Student: The target is the outer membrane protein assembly factor BamD from Treponema, or possibly one domain of it, and the binder is a nanobody.

Target sequence: MKVTSIKKIFITLALAAVFASCASTPKEIPQDLTAQELIQKGQTEFENGRYKASLRYYNAVTERFAGEPAVYVEATYEIGHLFMKQKKYDKAEAVFQDLIDLYAAAQPGTLPGSYRKLSELEMEKIQAKKQ

Starting nanobody: QVQLVESGGRLVQTGGSLRLSCAASGDTSSTVIMGWFRQAPGKEREFVAAILSRTGLTYYADSVAGRFTISRDNAKNTVALQMNSLKPEDTAIYYCAAVVRLPSGPVTWYWGQGTQVTVSS

How does the starting design sit?

Tutor: All the structures and outcomes here are computed, with none measured in an experiment. Numbering runs sequentially along each chain, without an antibody scheme.

The nanobody covers a mostly helical patch. Its CDR2 gathers around the target's Ala94, Val95, Gln97 and Asp98, and reaches across to Ala66, Pro69 and Tyr72. CDR1 lies against the target's Asp101 and Leu102, while CDR3 covers Ala104 and Ala105. The binder's Arg54 and Arg101 form salt bridges to the target's aspartates. This design is our template until a variant improves on it.

Student: What happens with I33Y and L52P together?

Tutor: In the template, Ile33 of CDR1 rests on the target's Leu102, and Leu52 of CDR2 on its Asp98. Predicted affinity is much lower, and the variant has no reliable placement. Tyrosine may crowd the site, or proline may distort CDR2 by removing a backbone NH, but the pair doesn't separate these effects.

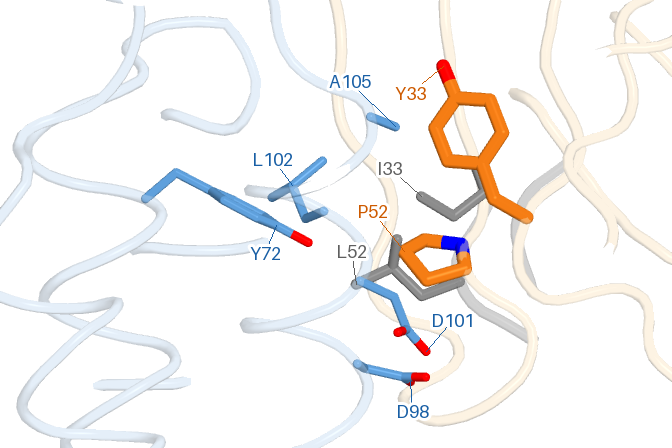
I33Y and L52P overlaid on the template's pose near target Asp98 and Leu102, with old side chains gray, new ones orange and target residues blue. Throughout, dashed lines are the polar contacts of just the one model drawn; the text follows the consensus of the predictions, so the two can differ.

Student: And T55H with W109F?

Tutor: The binder's Thr55 touches the target's Ala94 and Val95 and hydrogen-bonds to Asp98 through both backbone and side chain. Trp109, in CDR3, lies on the target's Ala105. The pair gives far lower predicted affinity, with no trustworthy pose. A histidine ring might fit poorly where a small hydroxyl reaches the carboxylate, though neither substitution is isolated here.

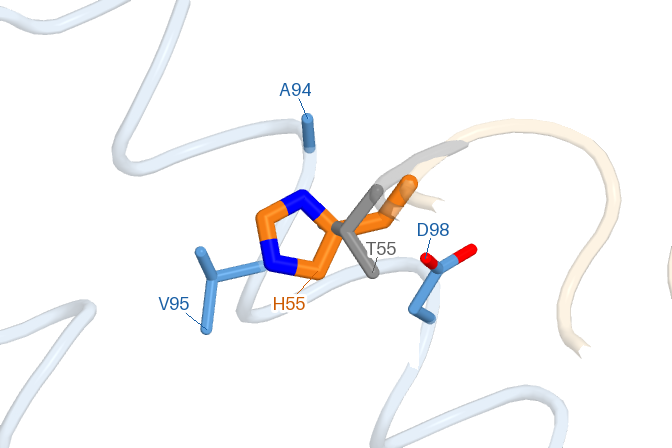
T55H overlaid on the template's pose beside target Ala94, Val95 and Asp98.

Student: What does R54N do?

Tutor: Arg54 of CDR2 contacts the target's Ala94, Gln97 and Asp98, makes a backbone hydrogen bond to Asp98, and forms salt bridges with Asp98 and Asp101. Predicted affinity is about unchanged, so the template stays. Asn54 gives up the salt bridges and the Gln97 contact, but keeps the rest and adds a side-chain hydrogen bond to Asp98, which the binder's Thr55 now also presses against. A neutral donor can apparently stand in for the charge.

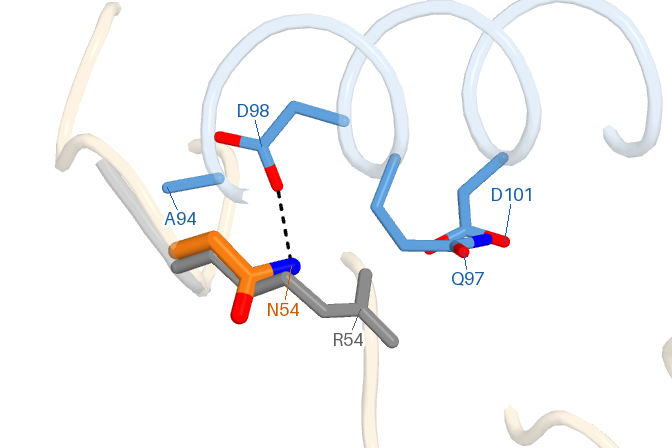
R54N with target Ala94, Gln97, Asp98 and Asp101.

Student: How about R54M with R101I?

Tutor: These replace both salt-bridging arginines: Arg54, and Arg101 of CDR3, which pairs with the target's Asp101. The predicted affinity is far lower, and the pose is uncertain. Neither new side chain can hydrogen-bond to a carboxylate, so the acidic patch may be left short of partners.

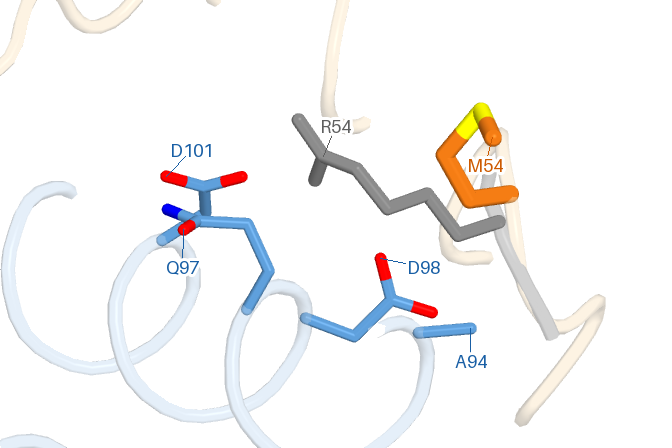
R54M overlaid on the template's pose near target Ala94, Gln97, Asp98 and Asp101.

Student: What about T31V?

Tutor: Thr31, in CDR1, has no consistent contact with the target. Predicted affinity is higher, and this variant becomes the template. Val31 has no consistent contact either, so the interface doesn't explain the gain. Swapping a hydroxyl for a methyl might help settle the loop that carries the binder's Val32 and Ile33.

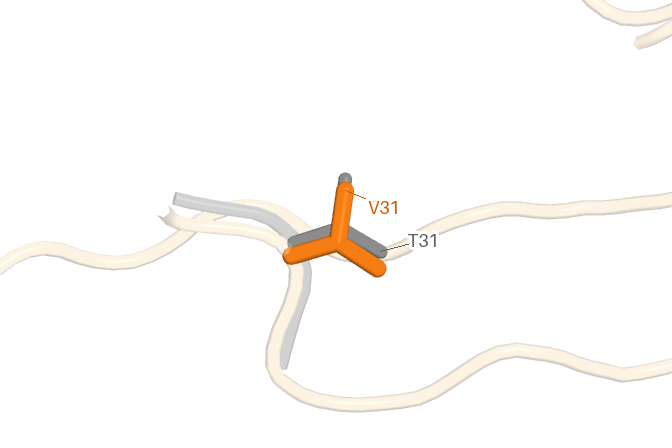
T31V, with no target residue close enough to be drawn.

Student: With Val31 in place, what do L52K and S53I do?

Tutor: Both are in CDR2, where Leu52 leans on the target's Asp98 and Ser53 only grazes it. Together they give much lower predicted affinity and no dependable pose. Lysine might seem a natural partner for aspartate, but partly burying a charge is costly, and isoleucine adds branched bulk next door. Either could be responsible.

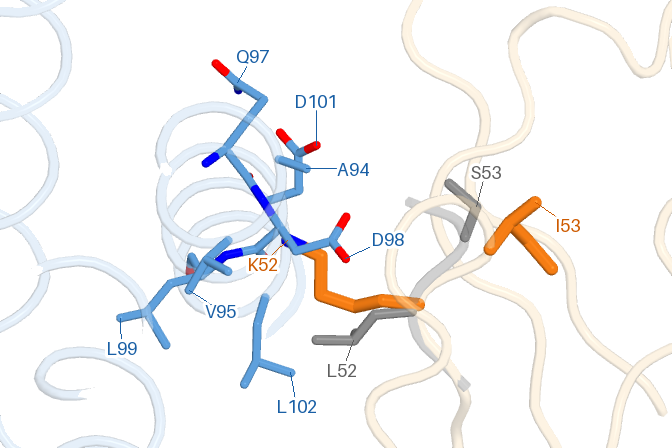
L52K and S53I overlaid on the template's pose near target Asp98, Asp101 and Leu102.

Student: And L57V?

Tutor: Leu57 of CDR2 just brushes the target's Thr62, Tyr72 and Thr76. With valine, predicted affinity is much lower and the binder cannot be placed reliably. Such light contacts don't account for that. Leucine's particular shape may support the loop.

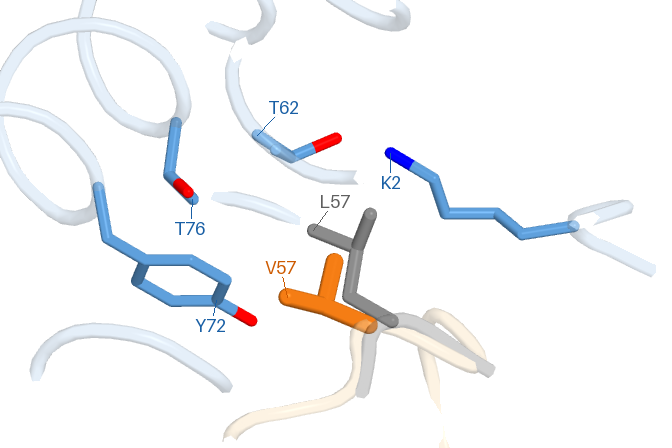
L57V overlaid on the template's pose near target Thr62, Tyr72 and Thr76.

Student: What follows from R101D?

Tutor: In this template, the binder's Arg101 bridges to the target's Asp101, rests on Ala104 and lies near the like-charged Arg116. The substitution leaves predicted affinity far lower, without a settled pose. It would put one carboxylate opposite another, probably turning attraction into repulsion.

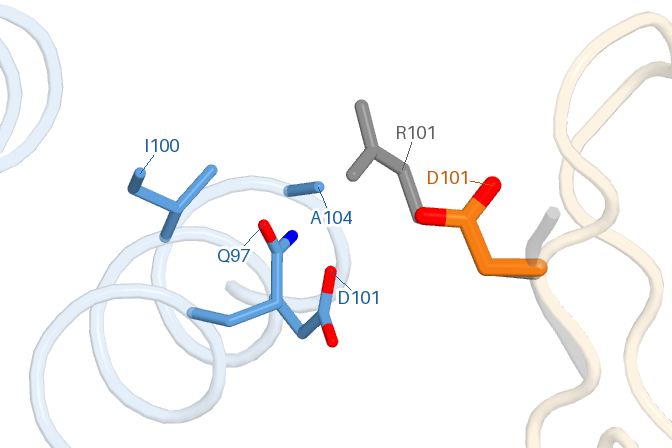
R101D overlaid on the template's pose near target Asp101 and Ala104.

Student: And R101K?

Tutor: That replaces the same bridging arginine while keeping a positive charge. Predicted affinity is lower, though by less than with aspartate. Lys101 still touches the target's Ala104, but the salt bridge is gone. Charge alone seems insufficient: arginine's reach and its flat group of hydrogen-bond donors probably suit the target's Asp101 better.

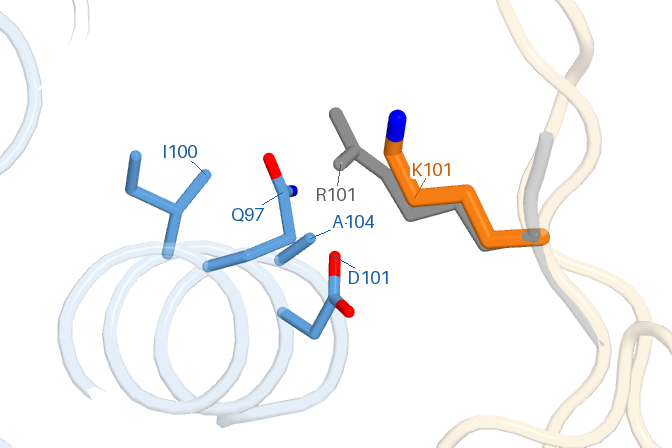
R101K with target Gln97, Ile100, Asp101 and Ala104.

Student: How does L57E with T58W fare?

Tutor: Beside the lightly touching Leu57, the binder's Thr58 makes a backbone hydrogen bond to the target's Tyr72. For this pair, predicted affinity is much lower, and no clear pose emerges. A new charge or a large ring could disturb this stretch of CDR2. Since L57V alone is already costly, we can't conclude much about tryptophan at 58.

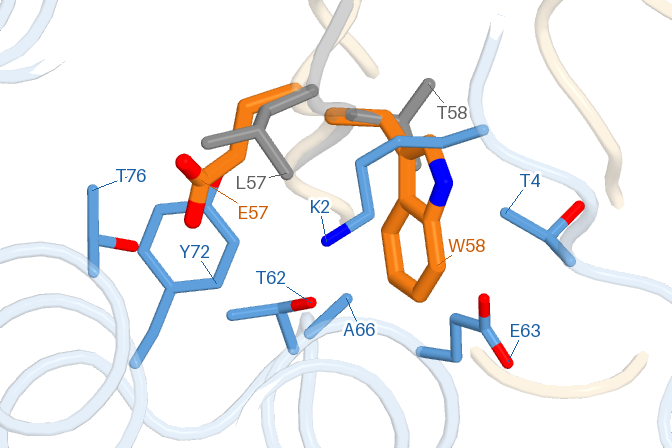
L57E and T58W overlaid on the template's pose near target Thr62, Ala66, Tyr72 and Thr76.

Student: What about Y59H and R101F?

Tutor: Tyr59 of CDR2 spreads over the target's Ala66, Pro69 and Tyr72, and the binder's Arg101 supplies the bridge to Asp101. The result is far lower predicted affinity, with the placement unresolved. Phenylalanine cannot form the salt bridge, and histidine offers a smaller, more polar ring for packing. Both may contribute.

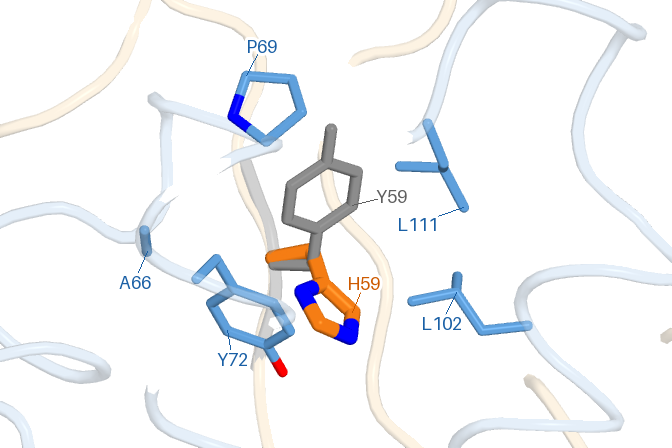
Y59H overlaid on the template's pose near target Ala66, Pro69 and Tyr72.

Student: And R54V with L57W?

Tutor: The binder's Arg54 engages the target's two aspartates, while Leu57 skims Thr62, Tyr72 and Thr76. Predicted affinity is again much lower, with no convincing pose. Valine has no side-chain donor for the target's Asp98, and tryptophan is far bulkier than leucine, but their shares are unknown.

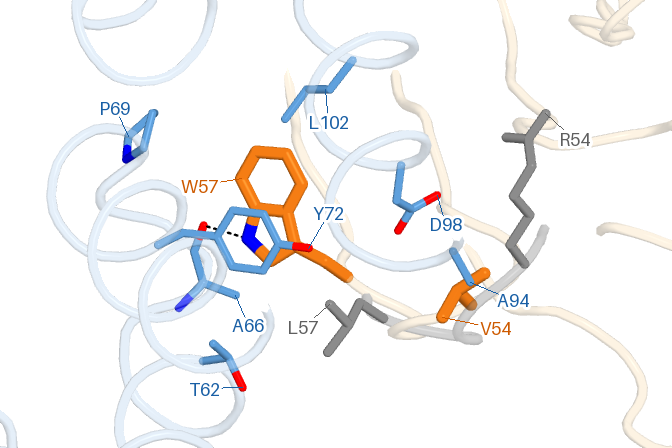
R54V and L57W with target Thr62, Tyr72, Ala94 and Asp98.

Student: What does V99I change?

Tutor: Val99, in CDR3, sits against the target's Ala105. One extra carbon gives lower predicted affinity. Ile99 keeps that contact, while the binder's Arg101 moves away from the target's Ala104 and Arg116. The larger side chain may nudge CDR3, suggesting there is little spare room.

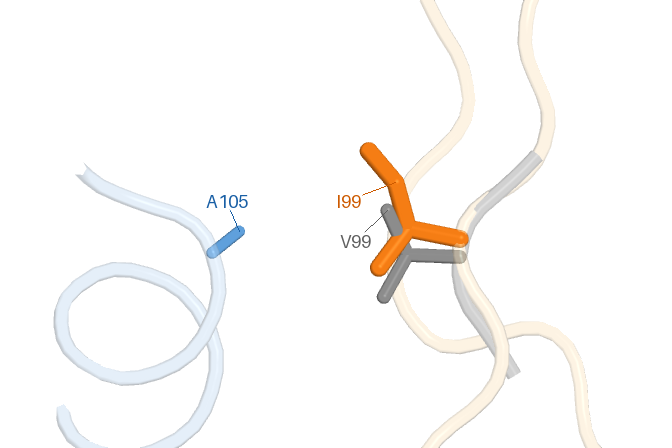
V99I beside target Ala105.

Student: What about L57W alone?

Tutor: Now only the leucine near the target's Thr62, Tyr72 and Thr76 changes. Predicted affinity is far lower, and the pose stays in doubt. Tryptophan by itself could therefore explain the result for its pairing with R54V. Smaller and larger replacements both cost, which suggests a need for leucine's shape that the contacts don't reveal.

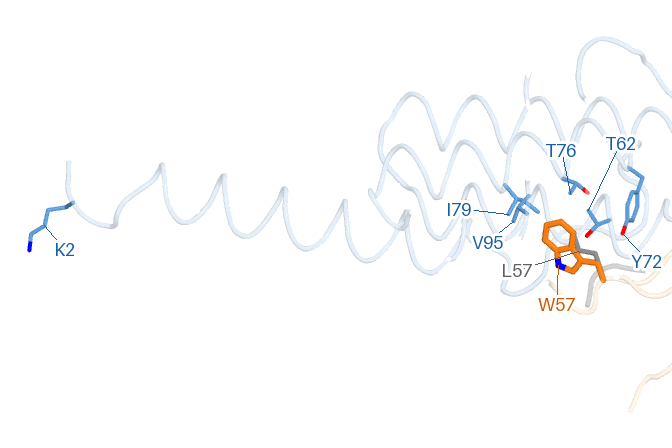
L57W with target Thr62, Tyr72, Thr76, Ile79 and Val95.

Student: How do L52M and R54H do together?

Tutor: The binder's Leu52 and Arg54 both lie on the target's Asp98, and the arginine also bridges to Asp98 and Asp101. This variant's predicted affinity is much lower, although it has a defined pose. Met52 touches the target's Asp98 and Leu102. His54 keeps the packing and backbone bond, trading the salt bridges for a hydrogen bond to Asp98, and Thr55 gains packing there. Asn54 makes a similar trade without penalty, so the contacts don't explain the drop. Methionine's flexibility or histidine's shape might.

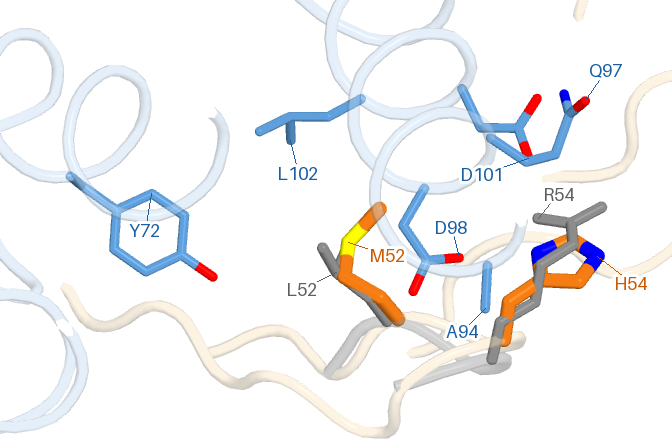
R54H and L52M with target Ala94, Gln97, Asp98, Asp101 and Leu102.

Student: And V32L?

Tutor: Val32 of CDR1 lies against the target's Asp101. Leucine makes predicted affinity much lower. It still touches Asp101, but the binder's Arg101 shifts away from the target's Ala104 and Arg116. Crowding around that aspartate is plausible, though these small changes hardly explain so large a loss.

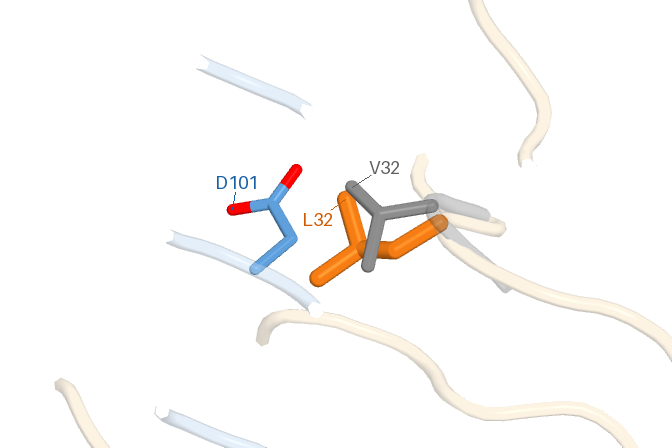
V32L beside target Asp101.

Student: What happens with P106D and W109F?

Tutor: Both are in CDR3. Pro106 makes no consistent target contact, and Trp109 rests on the target's Ala105. Predicted affinity is much higher, and this becomes the template. Asp106 likewise has no consistent contact, while Phe109 keeps Ala105. Elsewhere, the binder's Ile33 gains packing on the target's Asp101, Thr55 on Asp98, and Val107 on Ala105. The binder's Tyr59 leaves Ala66, and Arg101 moves away from Ala104 and Arg116.

A smaller ring or a loop freed from proline may let the binder settle better, but neither substitution can claim the credit alone. W109F also appears in the T55H variant, so that loss may owe more to histidine, although the backgrounds differ.

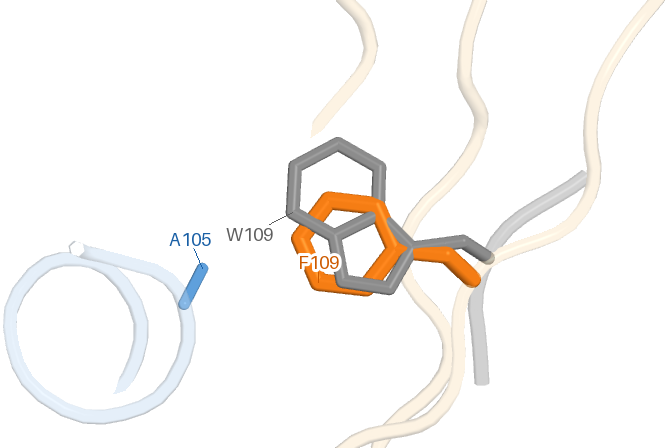
W109F beside target Ala105.

Student: Which design is best overall?

Tutor: The one carrying T31V, P106D and W109F. Its predicted affinity is much higher than the starting design's, and its interface is modelled with confidence.

Final nanobody: QVQLVESGGRLVQTGGSLRLSCAASGDTSSVVIMGWFRQAPGKEREFVAAILSRTGLTYYADSVAGRFTISRDNAKNTVALQMNSLKPEDTAIYYCAAVVRLPSGDVTFYWGQGTQVTVSS

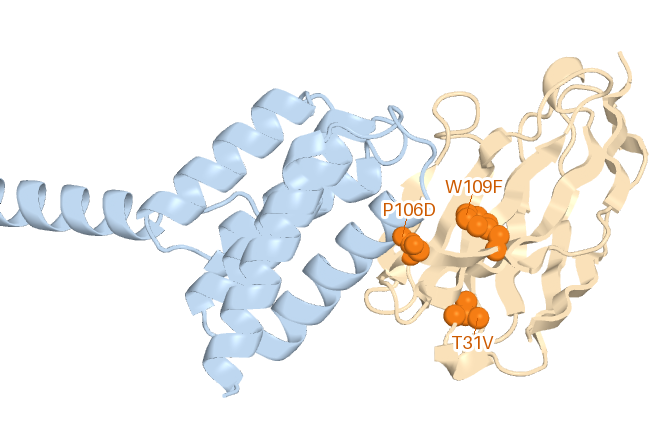
The whole final complex, with the target pale blue, the binder pale orange and the side chains that differ from the start as orange spheres.

Student: So what does this target want from a binder?

Tutor: The predictions favor hydrogen-bond donors for its Asp98 and Asp101, surrounded by closely fitting nonpolar side chains. On the binder, that means arginine at 101 for the salt bridge, Thr55 bonding to Asp98, and arginine or asparagine at 54. Charge seems optional at 54, where the final design keeps the packing and backbone bond without the salt bridges.

Around them, the favored design has Val32 and Ile33 against the target's Asp101, and Leu52 against Asp98 and Leu102. The binder's Val99, Val107 and Phe109 cover the target's Ala105. At the other edge, its Tyr59 lies on the target's Tyr72, Leu102 and Leu111, while the backbones of Thr58 and Tyr60 bond to Tyr72 and Ala66. Val31 and Asp106 belong to the favored design too, despite having no consistent target contact.

The predictions argue against enlarging the binder's Val32 or Val99, replacing Arg101 even with lysine, or changing Leu57, however light its contacts look. Changes at binder positions 33, 52, 53, 55, 58 and 59 also call for caution, though that evidence comes only from paired substitutions.